The target was the archaeal transcription elongation factor NusA: MLEYPICEICLKTGILCSGCEEKLAKGEITRLEVELATILYRLEKKHKTLSEINRVKTLEENDLVVLITEEGKAGVLIGKGGKIAKIISKKLKRKIRVVEDTKDYRRIAQDLLAPARVIGVNIVYPPNESSKFKVLVAKQDITKLPASITTLERLLAKLLGKEVVVAPI

The starting binder was a nanobody, numbered here sequentially along its chain: QVQLVESGGGLVQAGDSLRLSCAASGRTANLYLMGWFRQAPGKERERVASINLLLSRTDYADSVKGRFTISRDNAKRTLYLQMNTLKPEDTAVYYCAATDYSGKTYWGQGTQVTVSS

In silico complex, binder last:
Amino acid sequence: MLEYPICEICLKTGILCSGCEEKLAKGEITRLEVELATILYRLEKKHKTLSEINRVKTLEENDLVVLITEEGKAGVLIGKGGKIAKIISKKLKRKIRVVEDTKDYRRIAQDLLAPARVIGVNIVYPPNESSKFKVLVAKQDITKLPASITTLERLLAKLLGKEVVVAPI
Amino acid sequence: QVQLVESGGGLVQAGDSLRLSCAASGRTANLYLMGWFRQAPGKERERVASINLLLSRTDYADSVKGRFTISRDNAKRTLYLQMNTLKPEDTAVYYCAATDYSGKTYWGQGTQVTVSS
């Protein structure tokens, strides 16, 4: 069952109580997290399979929102034919991508960059610098990327915990 | 705009255990990385352990692998370091650190851990 960052009364009414307003004002939760919570609460009532997910974390860079599920649960959040993901994207008025909390960094990159094809994820050891990930993308798929290369590099760096270069090949 | 307060340090004997805590307050929703660092007298500060808050990934310095465990209580916004089988070379000031989405790193004031032989 999904964990929510605001109380159930706030989820039902769409109006934050004083306690949840204080969390927002203090920066303990974000406006995006509140907005997503209200969307997911209503979707969970209609789509009981969403109760298989315990928590959805968020990461945002520019216009792209990344939703992070437990490993094996991204398909539940995306839904058949992408239906649930499309509803979330429409209500947020943002592009979304769903990735899993997994050690398979190639899968994270592929899910984030879809429908562009990720050829590979390599570790690069530049002289006199810390190692980096190099995410190789099919050159013909550059126009299919969901955001600018700079935006995707910033998102991947936070997800993978290391500096990331996204390069066409 | 993030404050980090460490606690749980002290004087212990070799082989003992100790648990450090780091309470985070302020604009914590934008943190994605937290960790523990230590600095022994006359040495540079070194990373001990880290946890990525977006993924459930932890990382450890080789010198503490198998003895130390980093964890986080999401409800309390508290980071922990469980230190088992302590050695005199673990003696240091231990610092909590957190990094937000902008890349800014926040530091606590540190807590002393002293391990006597």
């Amino acid at each position: 069952m999904l964990e929510y960052p605001i109380c159930e009364i706030c989820l039902k009414t769409g109006i934050l109580c004083s306690g949840c307003e204080e969390k927002l004002a203090k920066g303990e939760i974000t406006r995006l997290e509140v907005e997503l919570a209200t969307i997911l609460y209503r979707l969970e009532k209609k789509h009981k399979t969403l109760s298989e997910i315990n928590r959805v974390k968020t990461l945002e860079e520019n216009d792209l929102v990344v939703l992070i599920t437990e490993e094996g649960k991204a398909g539940v959040l995306i839904g058949k034919g992408g239906k649930i993901a499309k509803i979330i994207s429409k209500k947020l008025k943002r592009k979304i991508r769903v990735v899993e909390d997994t050690k398979d960094y190639r899968r994270i990159a592929q899910d984030l960059l879809a429908p562009a094809r990720v050829i590979g994820v390599n570790i690069v050891y530049p002289p006199n610098e810390s190692s980096k990930f190099k995410v190789l993308v099919a050159k013909q798929d550059i126009t299919k990327l969901p955001a600018s290369i700079t935006t995707l590099e910033r998102l991947l760096a936070k997800l993978l915990g290391k500096e990331v270069v996204v390069a066409p090949i | 705009q993030v404050q980090l307060v460490e606690s749980g340090g002290g004087l212990v004997q070799a082989g003992d255990s100790l648990r450090l805590s780091c309470a985070a307050s302020g604009r914590t929703a934008n943190l994605y990385l937290m960790g523990w660092f230590r600095q022994a007298p006359g040495k540079e500060r070194e990373r001990v352990a880290s946890i990525n808050l977006l993924l459930s990934r932890t990382d450890y310095a080789d010198s503490v692998k198998g003895r130390f465990t980093i964890s986080r209580d999401n409800a309390k916004r508290t980071l922990y370091l469980q230190m088992n089988t302590l050695k005199p070379e673990d003696t240091a000031v231990y610092y909590c650190a957190a990094t937000d989405y902008s890349g800014k790193t926040y530091w606590g004031q540190g807590t002393q851990v002293t391990v006597s032989s």

All structures and binding outcomes described here were predicted by computer, and none was measured.

The first mutant combined N52→S and S56→G in the binder's CDR2 loop. N52 had hydrogen-bonded to the backbone of target K158, and S56 to target D101. When binding was assessed, the mutant was predicted to bind less strongly than the starting sequence, which remained the working design. S52 only grazed target G161, and G56 made no lasting contact. The shorter residues probably could not reach the old partners, although the effects of the two substitutions could not be separated.

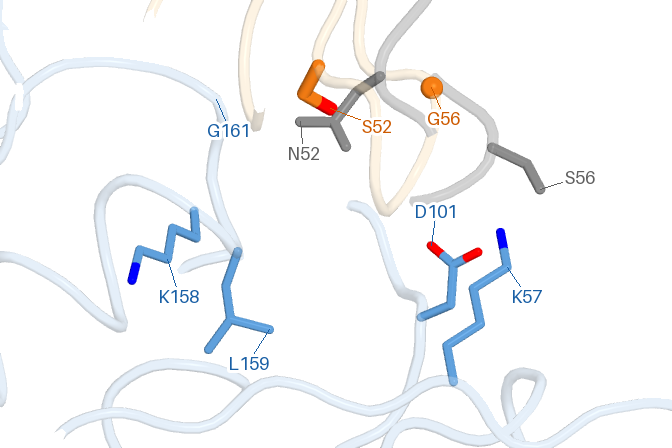
N52→S and S56→G are shown with old side chains in gray, new ones in orange, and target K57, D101, K158, L159 and G161 in blue. Here and below, any dashes link polar atoms that lie close in one sampled model; the text follows the consensus of the predictions, so the two can differ.

L55→N replaced a CDR2 leucine that had rested against target D101 and L159. In the model, it appeared to impair binding severely. No reliable bound arrangement emerged. Asparagine is close to leucine in size but polar, so the result suggested that this site needed a hydrophobic side chain.

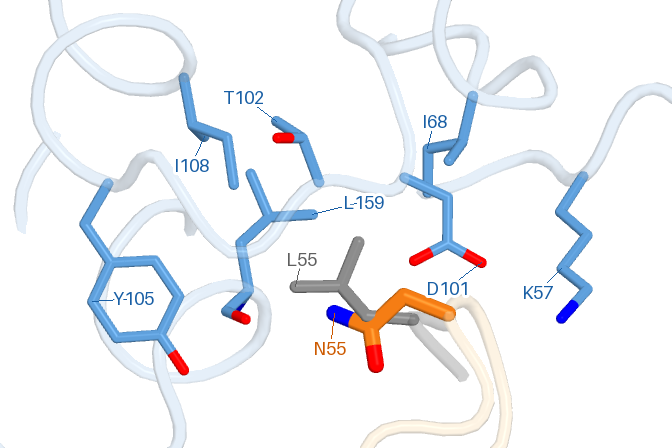
L55→N is overlaid on the earlier design's pose, near target I68, D101, I108 and L159.

T28→E altered a CDR1 residue whose backbone had hydrogen-bonded to that of target G27. Judged against the working design, it conferred greatly diminished predicted binding. The glutamate lost that bond and only brushed target G27 and E28. Repulsion from the acidic target E28 may have displaced the loop, which would explain how a side-chain change disrupted a backbone contact.

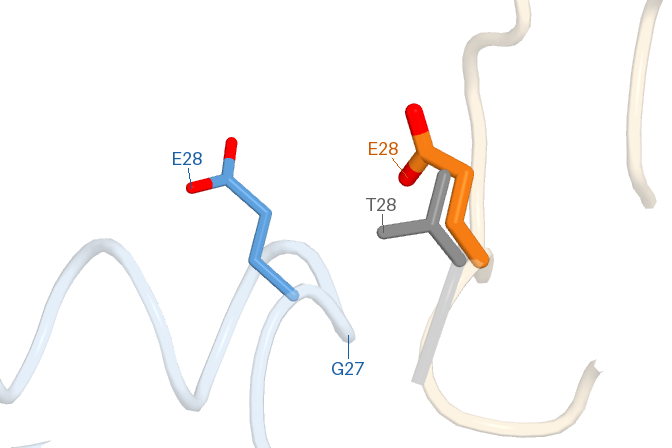
Binder T28→E is shown beside target G27 and E28.

Y32→D, also in CDR1, replaced a tyrosine that had lain against target K158. This mutant was predicted to bind far less strongly than the working design and could not be placed on the target with confidence. An acid might seem a natural partner for lysine, but lysine also has a long hydrocarbon stem, which an aromatic ring probably covered better than a short carboxylate could.

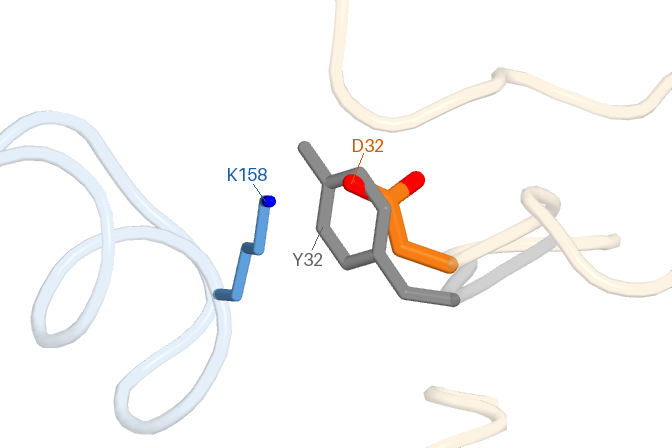
Y32→D is shown with target K158.

G103→F added a ring at a CDR3 position that had made no stable contact with the target. When modeled, it appeared to enhance binding, and the mutant became the working design. F103 lay against R154, A157 and K158 on a target helix, although binder L54 lost its contact with target L159. The alanine and the stems of the two basic residues likely offered a nonpolar surface that glycine had left uncovered.

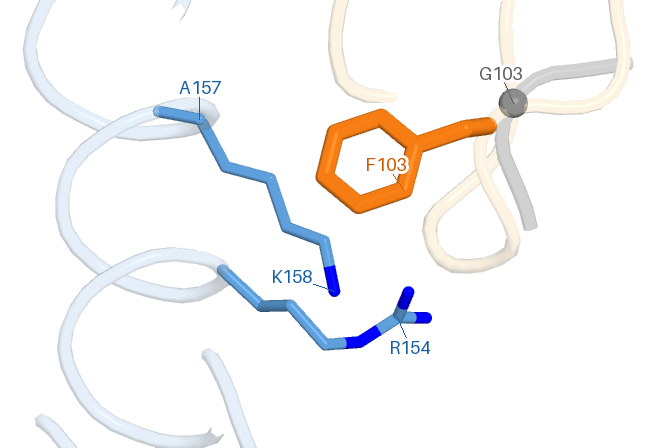
G103→F is shown with target R154, A157 and K158.

The next mutant paired G26→S in CDR1 with L55→R in CDR2. G26 had only skimmed target K26, G27 and E28, whereas L55 had contacted target D101 and L159. Relative to the working design, the pair greatly diminished predicted binding. The model found no dependable complex, despite the prospect of a salt bridge from arginine to target D101. A charge at position 55 plausibly disrupted hydrophobic packing, in keeping with L55→N, but G26→S could also have contributed.

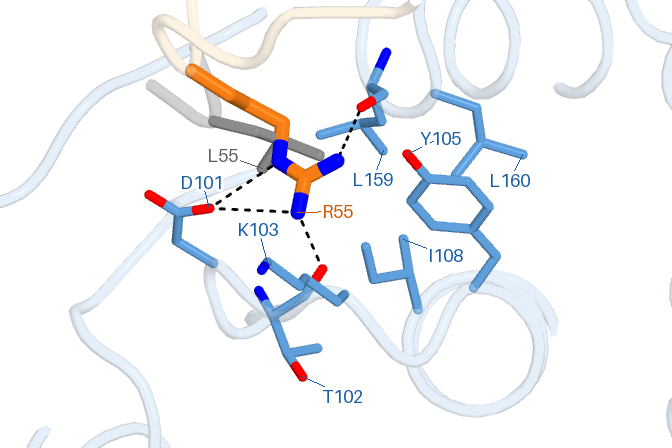
L55→R is shown among target D101, Y105, I108 and L159.

Y101→H and F103→L were made together in CDR3. Binder Y101 had touched target L59 and K158, hydrogen-bonded to the backbone of target T58, and bonded through its own backbone to K158. F103 had covered target R154, A157 and K158. The mutant was predicted to bind less strongly than the working design. H101 kept the tyrosine's contacts except the bond to T58, while L103 had no steady partner. Either loss could have accounted for the decline.

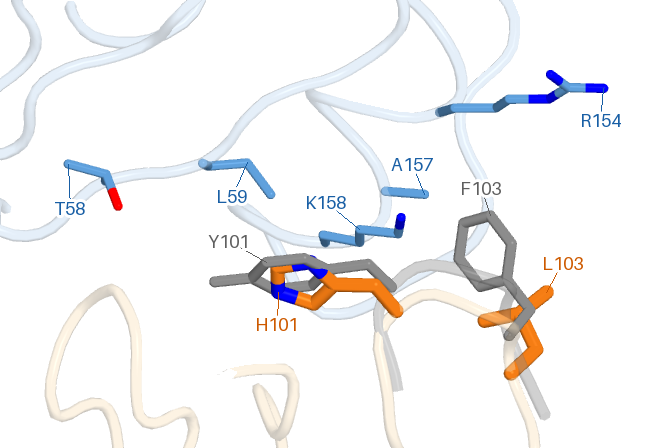
Y101→H and F103→L are shown with target T58, L59, R154, A157 and K158.

L55→I and S56→T introduced neighboring β-branched residues into CDR2. In the working design, L55 had contacted target D101 and L159, and S56 had hydrogen-bonded to target K57. Modeled together, the substitutions appeared to enhance binding, and both were carried forward alongside F103. I55 nestled against target I108 and L159, T56 bonded to target D101 through both backbone and side chain, and binder L54 regained target L159. Isoleucine may have fitted the hydrophobic site better while threonine steadied the polar contact beside it, but neither was tested alone.

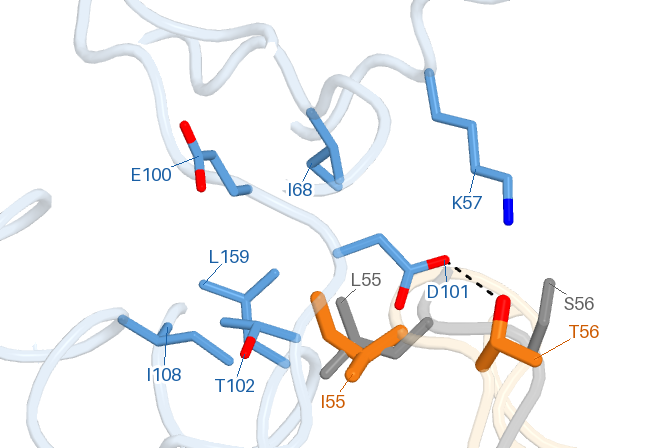
L55→I and S56→T are shown with target K57, D101, I108 and L159.

I55→F enlarged the residue that had sat against target I108 and L159. Compared with the working design, it conferred much poorer predicted binding. The ring kept both partners and also reached target I68 and D101, and binder R57 gained hydrogen bonds to the backbone of target T102 and L159. However, binder L53 and L54 lost their backbone bonds to target K57, and L54 lost touch with L159. The bulky ring probably pushed the loop out of position, at a cost that the added contacts did not repay.

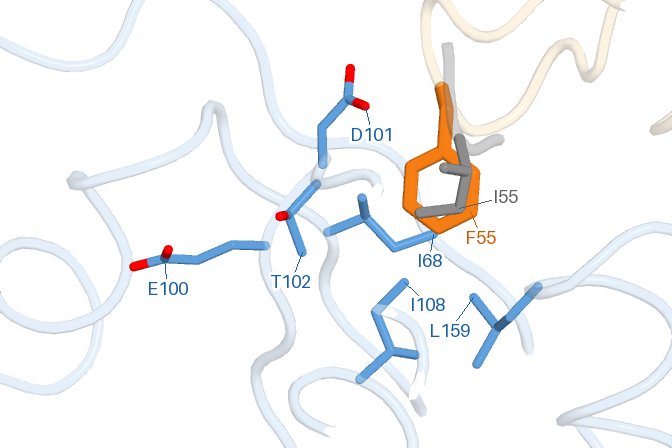
I55→F is shown among target I68, D101, I108 and L159.

L54→W changed a CDR2 leucine that had been surrounded by target L59, I68, K158 and L159, with its backbone bonded to target K57. The mutant was expected to bind far less strongly than the working design. No trustworthy pose was obtained. Tryptophan was probably too large for a hollow that leucine already filled.

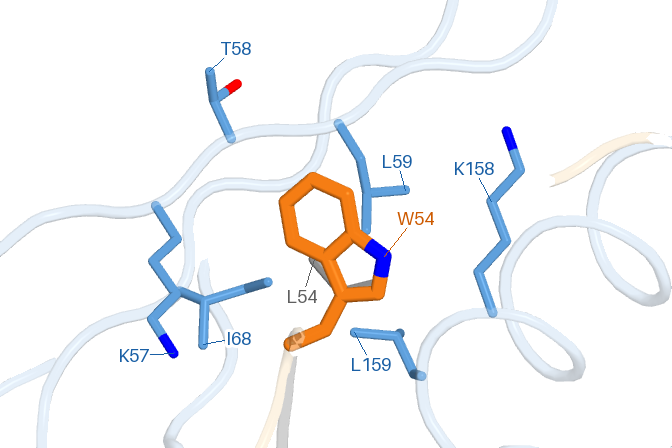
L54→W is shown among target K57, L59, I68, K158 and L159.

A29→H in CDR1 was combined with N52→I in CDR2. Binder A29 had made a backbone-to-backbone hydrogen bond with target G27 and touched target E28 and I29, while N52 had bonded to the backbone of target K158. In the model, the pair appeared to impair binding severely, and the binder's placement became uncertain. Histidine may have crowded the alanine's site, and an isoleucine side chain cannot form hydrogen bonds, so either could have been responsible.

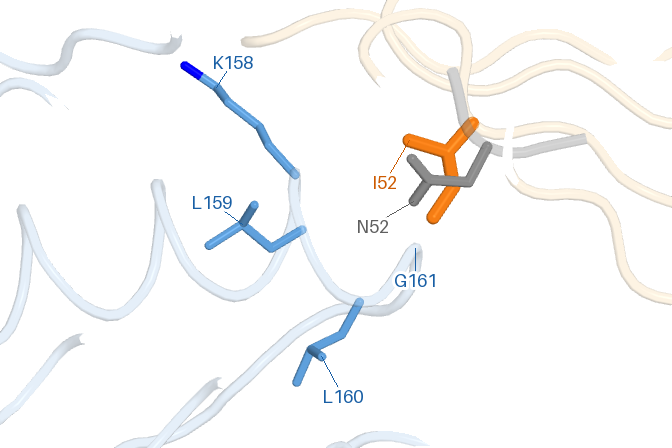
N52→I is shown near target K158, L159, L160 and G161.

R57→M removed the charge from a CDR2 residue that had both hydrogen-bonded to and leaned against target Y105. Judged against the working design, it conferred essentially no change in predicted binding, and arginine was retained. Methionine kept the contact with the tyrosine without the hydrogen bond, suggesting that a long side chain lying against the ring was sufficient.

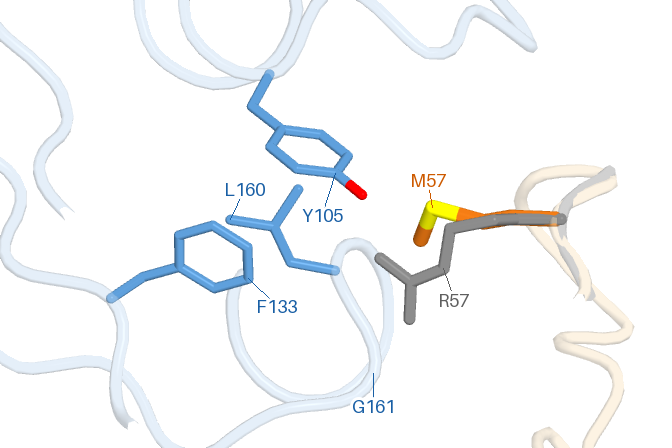
R57→M is shown with target Y105, F133, L160 and G161.

Y32→E placed a longer acid than aspartate at the CDR1 position where tyrosine had met target K158. This mutant was predicted to bind far less strongly than the working design. Its pose could not be resolved with confidence. The extra reach did not help, which strengthened the inference that this lysine was better served by a ring than by an opposite charge.

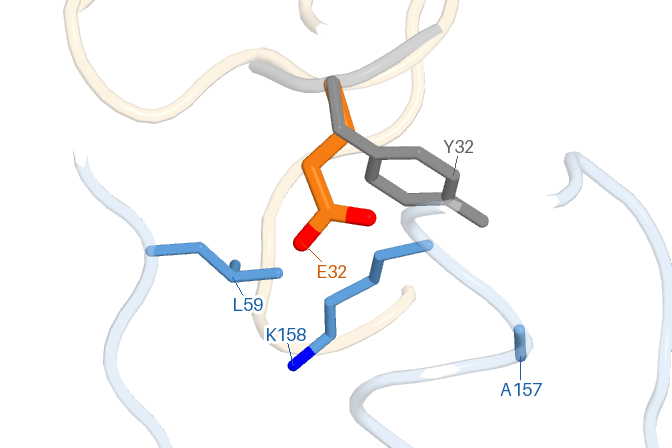
Y32→E is overlaid on the earlier design's pose, near target L59, A157 and K158.

T56→N exchanged the CDR2 threonine whose backbone and side chain had both bonded to target D101. When modeled, it appeared to impair binding. Asparagine formed hydrogen bonds to target K57 and D101, but the backbone bond disappeared, as did the contact between binder R27 and target G27. The branched threonine may have held the backbone in a more suitable conformation.

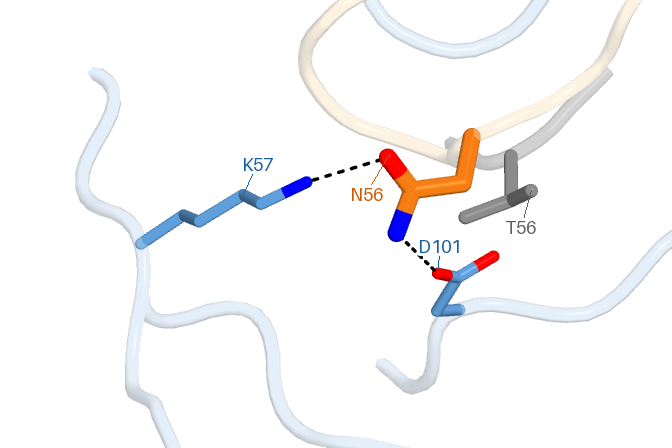
T56→N is shown with target K57 and D101.

L33→E in CDR1 was paired with Y101→L in CDR3. L33 had made no persistent target contact, whereas Y101 had engaged target T58, L59 and K158. Against the working design, the pair left predicted binding about the same and was not adopted. E33 also lacked a steady partner, and L101 kept only the packing and backbone bond to K158. Elsewhere, binder R57 gained contacts with target L159 and L160, while binder L54 lost its bond to target K57. The tyrosine's bond to T58 thus seemed dispensable, although the other changes may have compensated.

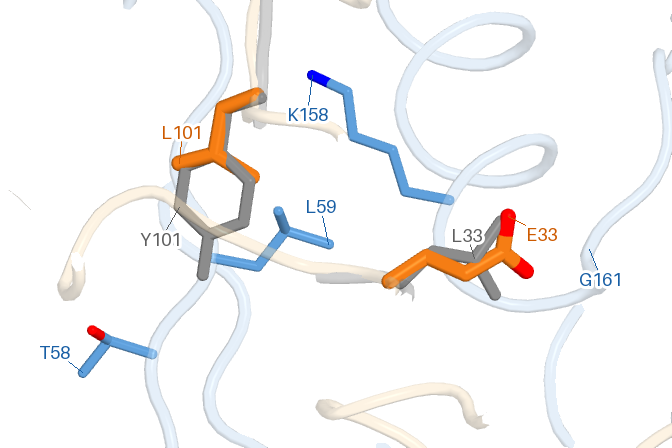
Y101→L and L33→E are shown with target T58, L59, K158 and G161.

L33→E was then paired with F103→N. L33 had lacked a regular target partner, and F103 had rested on target R154, A157 and K158. The mutant was computed to bind less strongly than the working design. Neither new residue held a target contact. Binder R57 again bonded to the backbone of target L159, and L54 again lost its bond to target K57. Because L33→E had been tolerated in the preceding mutant, loss of the phenylalanine ring was the likelier cause.

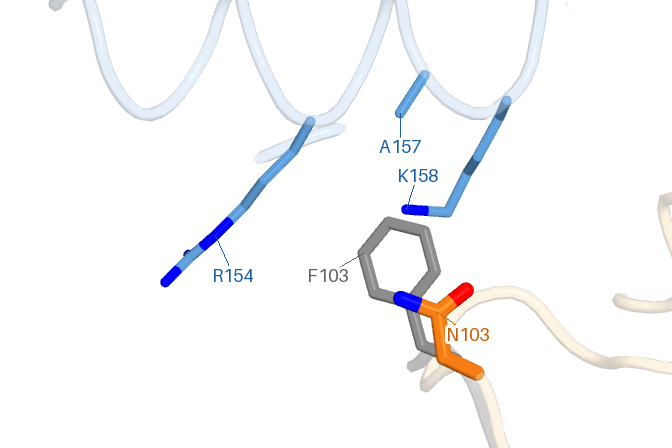
F103→N is shown with target R154, A157 and K158.

A29→T enlarged the CDR1 alanine that had touched target E28 and I29 and shared a backbone hydrogen bond with target G27. In the model, it appeared to impair binding greatly. Threonine still touched both residues and bonded to the G27 backbone, but the backbone-to-backbone bonds from binder positions 28 and 29 were gone. Even modest added bulk probably kept the two main chains from lying close together.

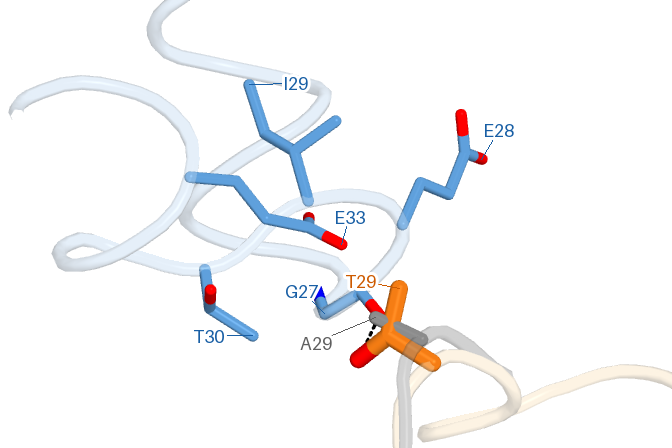
Binder A29→T is shown with target G27, E28, I29, T30 and E33.

N30→T and Y32→E were combined in CDR1. Binder N30 had made only glancing contact with target T30, and Y32 had lain against target K158. Judged against the working design, the pair conferred greatly diminished predicted binding. No convincing complex was found. Y32→E had done as much on its own, so little could be inferred about N30→T.

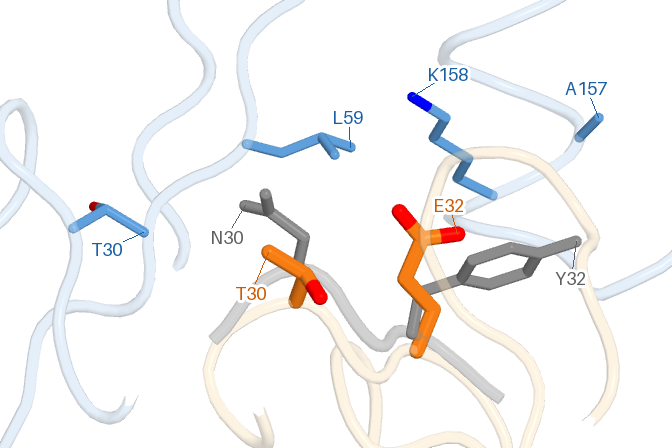
Binder Y32→E and N30→T are shown with target T30, L59, A157 and K158.

The best design overall carried L55→I, S56→T and G103→F, and it was predicted to bind far better than the starting nanobody, in a confidently modeled complex.

Its sequence was: QVQLVESGGGLVQAGDSLRLSCAASGRTANLYLMGWFRQAPGKERERVASINLLITRTDYADSVKGRFTISRDNAKRTLYLQMNTLKPEDTAVYYCAATDYSFKTYWGQGTQVTVSS

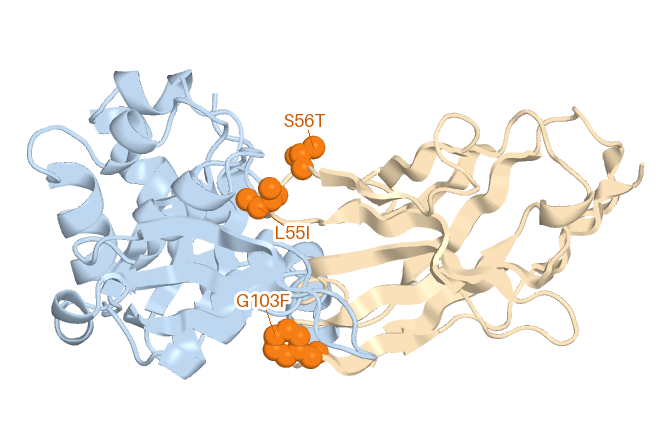
The final complex is shown with the target in pale blue, the binder in pale orange, and the side chains from L55→I, S56→T and G103→F as orange spheres.

Taken together, the predictions favored medium-sized aliphatic side chains at the center of CDR2, with binder L54 among target L59, I68, K158 and L159, and binder I55 against target I108 and L159. Aromatic bulk at either position, or polarity at 55, was strongly disfavored. Beside these, the favored design had T56 bonding to target D101 and N52 bonding to the backbone of target K158, although N52 was never changed alone. Around target K158, the predictions favored aromatic rings at binder positions 32 and 103. Acids at 32 fared very poorly, and neither leucine nor asparagine at 103 maintained contact with the helix.

In CDR1, the predictions favored keeping T28 and a small alanine at 29, so that the backbone could pair with target G27, and avoiding an acid at 28 or added bulk at 29. Binder positions 57 and 101 appeared more permissive, accepting methionine and leucine, respectively, which kept nonpolar contact with target Y105 and K158 while giving up side-chain hydrogen bonds.